# Editing a minibinder against a Gemmatimonas luciferase domain-containing protein

The target is a luciferase domain-containing protein from Gemmatimonas.

Target sequence: MGTTDYGAAVTEIVRQWEGVEVLPHRFGGVEFRVSKREIGHVHVGNVVDLLVPVRMRRDLVAAGRAAAHRTLPHSGWISFRIRSEHDVPAVVELLRLNYERLCGNTLKPAMHPVLGRASLLADRSIDDLPA

Starting binder: DEEKRLRKEELRKLVKQAQKILKEVEKEAAKPPSKLNREEVRRARTMLRSFIRKALKAIEGDDDDDNEELYDKLHHQLEDIMYFYKKIIRKLNQ

Predicted structure:
């Protein structure tokens, strides 16, 4: 079986960032917060959702760094499916961008040398929702 | 400034999406054998109307009402609705 919990690897990295809380997310996931703002969350099944400003979403999706959210494609939500361990650095960089933005953006946003290619996420963020 | 304007345009699209979902729920609820039980209809109405009301207020508010934290809350609210609606959608398509 090739399905590994890459969310654990992401969590191990992100929890070390200053001020980050790791909390349960609904439906069995994990979410990361700083200053009571959500950086992003990881679903069961290795999909990461982040809520980002409109222009940032546009730029990341156009660059292939993330996908539009399946059910809210016109929103600020973006998705990244982690398909292998090689995707972990890319999604951590997305989370880092959002973390720094939420922490007050002491560095200029135009300094994004890590906005490279990322794996295309599956267009499915499927959870079994309880009734 | 430009980001704030784009947020409002985006939010208008989300309101339209929520209004369309609400109409689908109401249409199903009116059928003689409805696939949705009374509690599902009531919950869907409440969640969708609350989102629409708050989102419209945010669209119409001035810059002080258009902060990023409010938009974050609205986006999380709508994501919750979409997960609930995913269950309803499966019933409507059967």
């Amino acid at each position: 079986m090739g399905t590994t919990d890459y969310g654990a690897a992401v969590t191990e990295i992100v929890r070390q960032w200053e001020g980050v809380e790791v909390l349960p997310h609904r439906f069995g996931g994990v979410e990361f917060r700083v200053s009571k703002r959500e950086i992003g969350h990881v679903h069961v099944g290795n999909v990461v959702d982040l809520l980002v400003p409109v222009r940032m979403r546009r730029d990341l999706v156009a660059a292939g760094r993330a996908a539009a959210h399946r059910t809210l494609p016109h929103s600020g939500w973006i998705s990244f499916r982690i398909r292998s361990e090689h995707d972990v650095p890319a999604v951590v960089e997305l989370l880092r961008l959002n973390y720094e933005r939420l922490c007050g953006n002491t560095l200029k946003p135009a300094m994004h040398p890590v906005l490279g290619r990322a794996s295309l996420l599956a267009d499915r963020s499927i959870d079994d929702l309880p009734a | 400034d430009e980001e704030k304007r784009l947020r409002k345009e985006e939010l208008r699209k989300l309101v339209k999406q929520a209004q369309k979902i609400l109409k689908e729920v109401e249409k199903e609820a009116a059928k003689p054998p409805s696939k949705l039980n009374r509690e599902e209809v009531r919950r869907a109405r409440t969640m969708l109307r609350s989102f629409i009301r708050k989102a419209l207020k945010a669209i119409e508010g001035d810059d002080d009402d258009d902060n990023e934290e409010l938009y974050d809350k609205l986006h999380h609210q709508l994501e919750d609705i979409m997960y609930f609606y995913k269950k309803i959608i499966r019933k409507l398509n059967q």

All structures and binding effects described here are predicted by computation, and none has been measured.

Round 1. H75->D, in the binder's third helix, is predicted to be beneficial. The histidine rests against target L51, S75 and W77 and hydrogen-bonds with the target backbone at G76 and W77. Aspartate keeps all of this except the packing on W77, and neighboring binder H76 now reaches target L51. A short carboxylate accepts hydrogen bonds well, which may suit this stretch of backbone. The variant becomes the current lead.

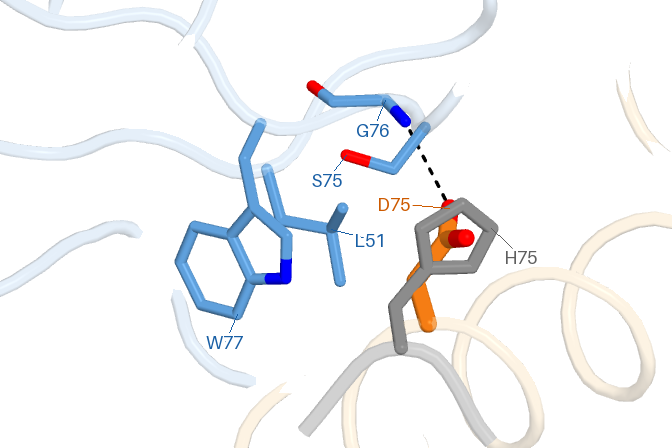
H75->D beside target L51, S75, G76 and W77, with the old side chain gray, the new one orange and target residues blue. Throughout, dashed lines are the polar contacts of just the one model drawn; the text follows the consensus of the predictions, so the two can differ.

Round 2. With K73->E, also in helix 3, predicted affinity falls sharply, and the binder has no reliable placement on the target. The lysine makes no lasting target contact, so no lost bond explains this. Reversing its charge may unsettle a helix already rich in acidic residues.

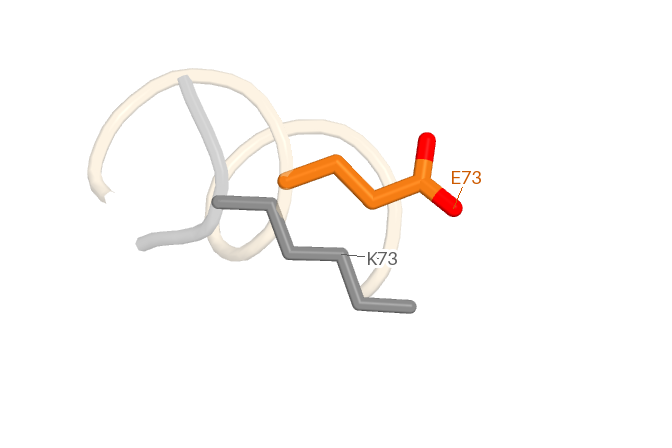
K73->E, with the variant overlaid on the earlier pose and no target residue near enough to draw.

Round 3. Together, L14->I and E79->I are predicted to be deleterious. In helix 1, the leucine lies against target H74 and S75, whereas isoleucine only grazes H74. At binder position 79, isoleucine packs against target L72 and W77 but gives up the glutamate's salt bridge to target R26. The binder shifts, and its L6 and E10 lose their packing on target V54. Either edit could be responsible.

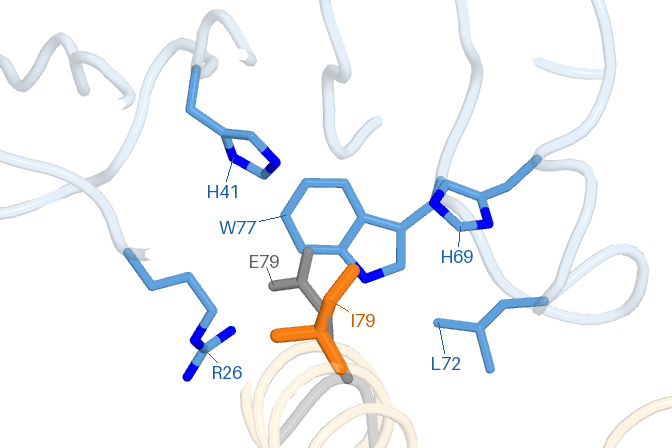
E79->I among target R26, H41, H69, L72 and W77.

Round 4. Pairing D75->H with E79->Q lowers predicted affinity greatly and leaves the binding position uncertain. The first edit undoes round 1, and the second removes the charge that pairs with target R26. Since the starting design docks with H75, that reversal alone seems an incomplete explanation, but glutamine is not tested separately.

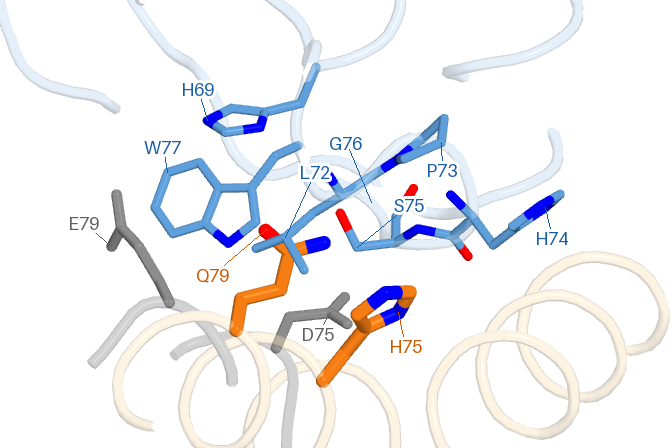
D75->H and E79->Q overlaid on the earlier pose, near target H69 and the L72 to W77 segment.

Round 5. K13->H, in helix 1, is predicted to be strongly deleterious. Both side chains lean on target H74, and the only contact lost is between binder L6 and target R55, too little to explain so large a fall. Histidine is less often charged than lysine and favors helices less, and either difference might matter.

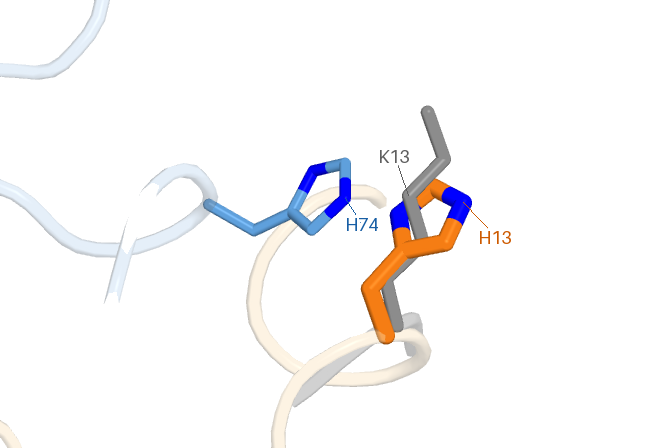
K13->H next to target H74.

Round 6. Predicted affinity rises with E68->D, near the start of helix 3. The glutamate forms salt bridges with target R37 and R101, while the shorter aspartate holds only R101 in this model. The contacts do not account for the gain, though a less flexible acid may cost less to fix in place. The edit joins D75 in the current lead.

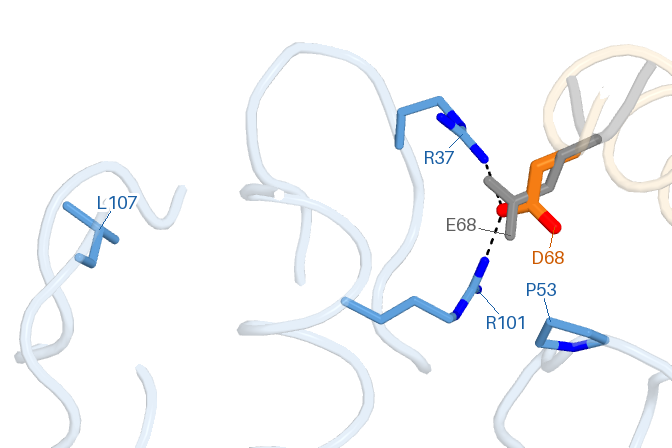
E68->D with target R37, P53, R101 and L107.

Round 7. K86->L, late in helix 3, is predicted to be neutral. Neither side chain keeps a persistent hold on the target, consistent with a peripheral position that can do without its charge. The current lead retains lysine.

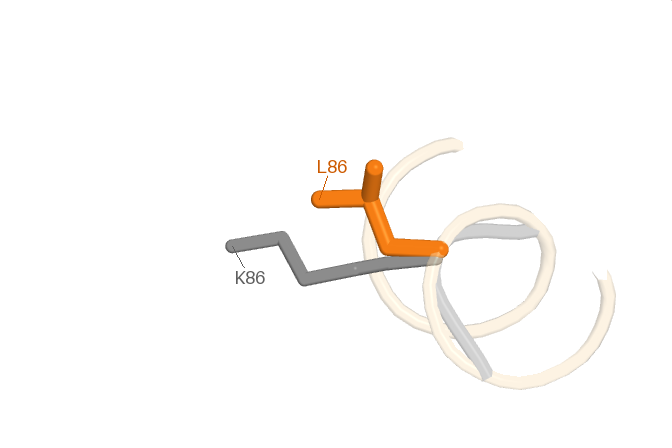
K86->L, with the old binder overlaid on the new pose and no target residue within drawing range.

Round 8. The helix 3 edit M82->N lowers predicted affinity. Methionine packs against target L72. Asparagine still touches it and adds a hydrogen bond to target T71, while binder Y83 gains one to target H43. However, the salt bridge from binder E79 to target R26 disappears. The new polar contacts probably fail to repay that loss and the removal of a nonpolar partner for the target leucine.

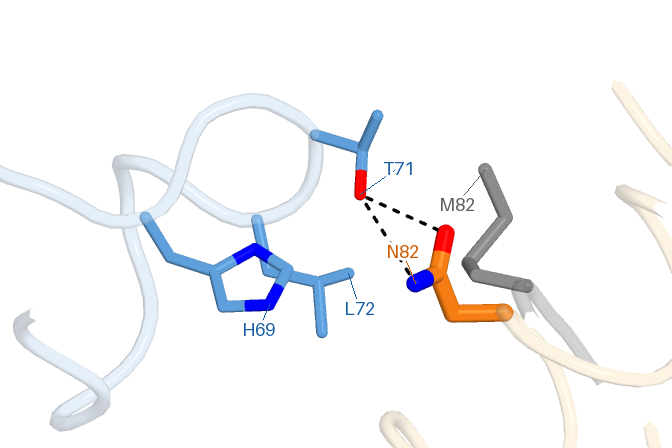
M82->N beside target H69, T71 and L72.

Round 9. The combination of E10->K and D75->E is predicted to be highly deleterious. Binder E10, in helix 1, forms a salt bridge with target R57, hydrogen-bonds to target H74 and packs on target V54; lysine keeps none of these. E75 loses the aspartate's hold on the target backbone and merely brushes target L72, and the binder docks differently. Charge repulsion at position 10 and excess length at 75 are both plausible causes.

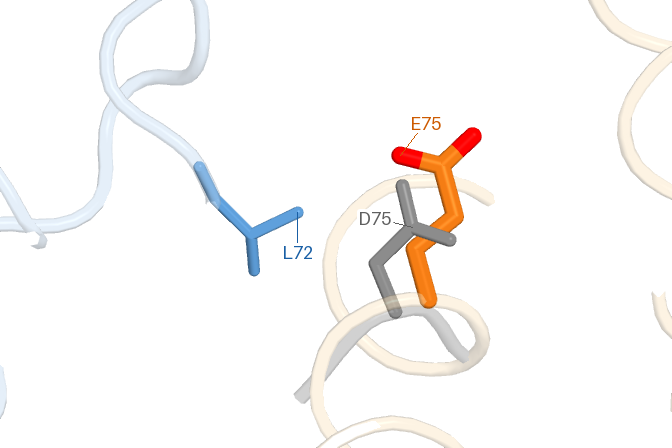
D75->E near target L72, with the old binder overlaid on the new pose.

Round 10. Predicted affinity drops steeply with Y83->K in helix 3. The tyrosine lies against target R26 and F27, whereas lysine makes only glancing contact with target L51 in a different binding arrangement. An aromatic ring offers a broad face to both arginine and phenylalanine, which a slender, positively charged chain probably cannot replace.

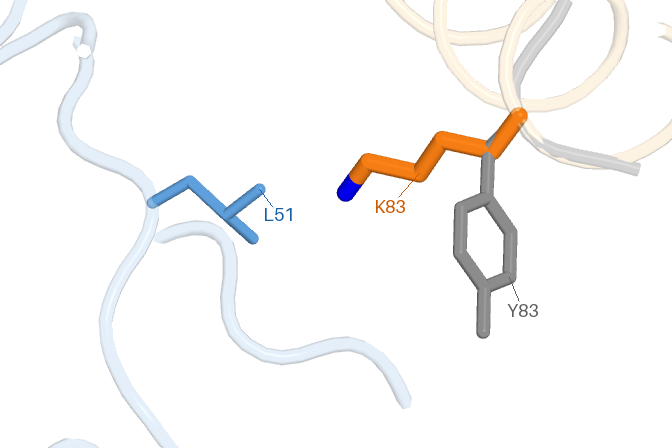
Y83->K near target L51, with the old binder overlaid on the new pose.

Round 11. K86->R is predicted to be deleterious. Like lysine, arginine finds no stable partner on the target, so the contacts leave the result unexplained. Keeping the charge fares worse here than removing it did with leucine.

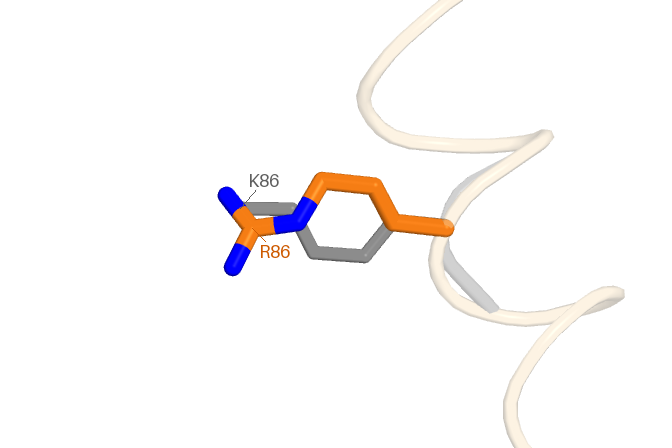
K86->R, with the old binder overlaid on the new pose and no target residue close enough to show.

Round 12. Applied together in helix 3, E69->L and Y71->Q raise predicted affinity. Leucine packs against target R37, as the glutamate did. Glutamine adds a hydrogen bond to the backbone of target V52, where the tyrosine had no sustained contact. In helix 1, binder E2 and E3 regain contacts along target P53 to R55, although binder E10 loses its packing on V54. The new bond may help seat the binder, but the credit cannot be divided. Both edits enter the current lead.

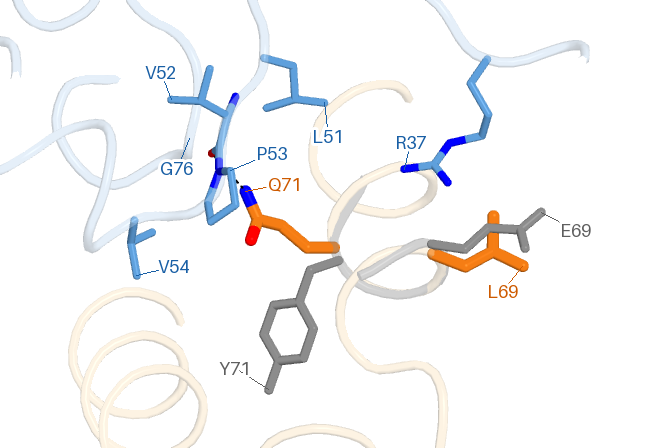
E69->L and Y71->Q with target R37, L51, V52, P53, V54 and G76.

Round 13. K73->E, now made on the updated lead, is predicted to be severely deleterious. The binder moves, its E3 stops packing on target R55, and the new glutamate only skims target R117. Agreement with round 2 suggests that the lysine matters indirectly, perhaps through charge balance or helix stability.

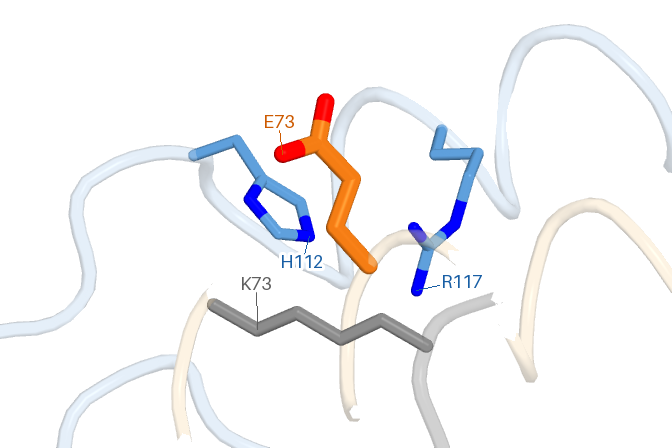
K73->E near target H112 and R117, with the old binder overlaid on the new pose.

Round 14. With H76->Q in helix 3, predicted affinity falls. Glutamine preserves the hydrogen bond to target E38 and the packing on target L51 and W77, but no longer packs against E38. Some contacts form elsewhere, while binder E2 and E3 lose those regained in round 12. The flat histidine ring may fill this site better than a flexible amide.

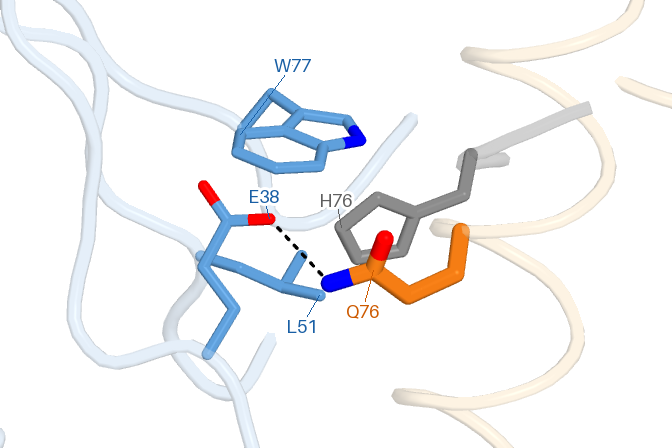
H76->Q among target E38, L51 and W77.

Round 15. L6->M, in helix 1, leaves predicted affinity essentially unchanged. Methionine covers target V54 and R55 as leucine does, and also reaches target R58. Either nonpolar chain appears adequate, and the current lead keeps leucine.

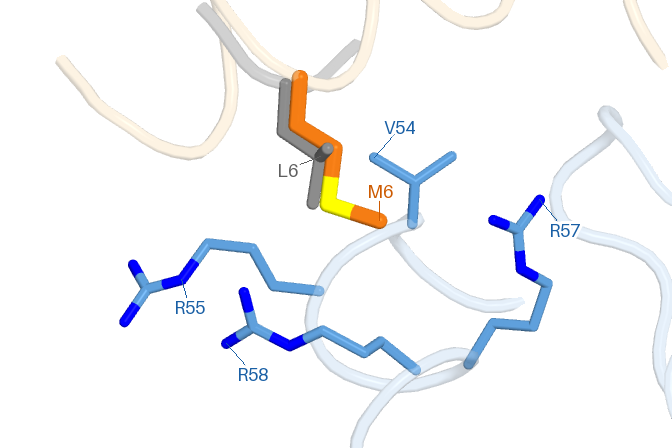
L6->M against target V54, R55, R57 and R58.

Round 16. K57->A and E79->Y are jointly predicted to be neutral. Binder position 57, in helix 2, has no regular target contact with either residue. In the current lead, E79 hydrogen-bonds to target H41 and packs on target W77, but sits near the like charge of target D49. Tyrosine removes that repulsion, adds hydrogen bonds to target H43 and D49, and extends the packing to target F27, H41 and L72. Meanwhile binder Y83 loses contact with target R26. That loss, the missing negative charge or the alanine may offset the richer contacts, and neither edit is kept.

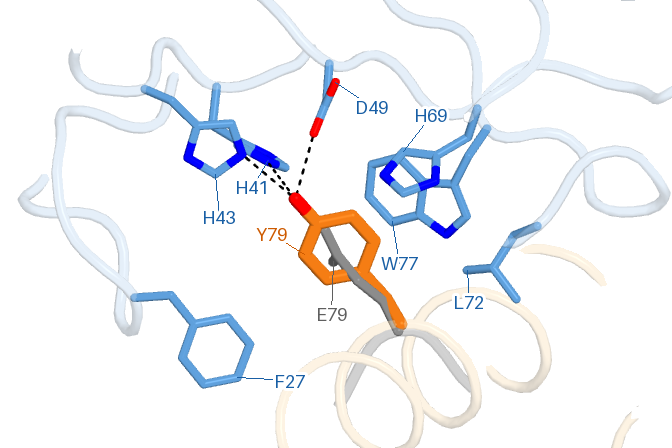
E79->Y among target F27, H41, H43, D49, H69, L72 and W77.

Round 17. E39->K, in helix 2, is predicted to be neutral. Neither residue engages the target steadily, which probably explains why the charge reversal is tolerated. The current lead stays as it is.

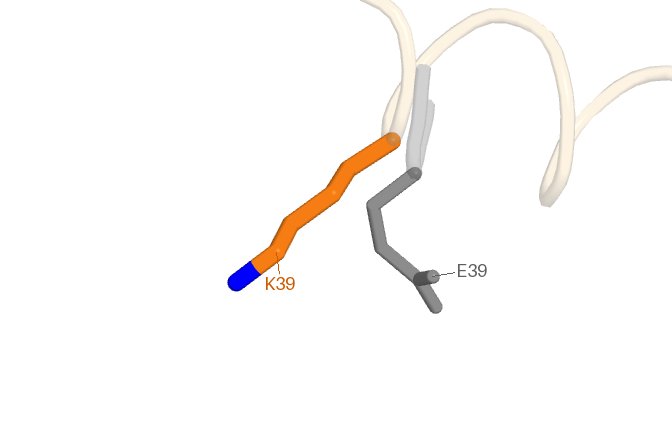
E39->K, with no target residue near enough to draw.

The best design overall is the lead from round 12, carrying E68->D, E69->L, Y71->Q and H75->D. Its predicted affinity is far above that of the starting binder, and its interface is modelled with confidence.

Final binder: DEEKRLRKEELRKLVKQAQKILKEVEKEAAKPPSKLNREEVRRARTMLRSFIRKALKAIEGDDDDDNDLLQDKLDHQLEDIMYFYKKIIRKLNQ

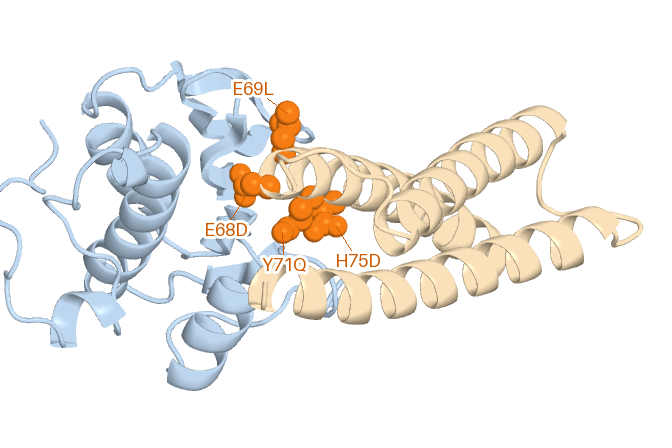
The final complex, with the target pale blue, the binder pale orange and the side chains that differ from the start as orange spheres.

The predictions favor a binder that meets this target with helices 1 and 3. At the center, they favor a short acid at binder position 75 against the target's G76 and W77 backbone, and histidine at 76 between target E38, L51 and W77. Acids at binder 10, 68, 72 and 80 face the target's arginines, with D68 bridging both R37 and R101 in the final model. Binder L69 and Q71 are favored as a pair, packing on target R37 and bonding to the backbone of target V52.

Around these polar contacts, the models favor leucine or methionine at binder position 6 over target V54, methionine at 82 against target L72, and tyrosine at 83 against target R26 and F27. Glutamate and tyrosine both appear workable at binder 79, though tyrosine is tested only alongside another edit. The binder changes to avoid are histidine at 13, glutamate at 73, glutamine at 76, asparagine at 82, lysine at 83 and arginine at 86, along with the paired edits of rounds 3, 4 and 9. Extra contacts alone do not reliably raise predicted affinity, and a residue with no direct contact, such as binder K73, can still be worth preserving.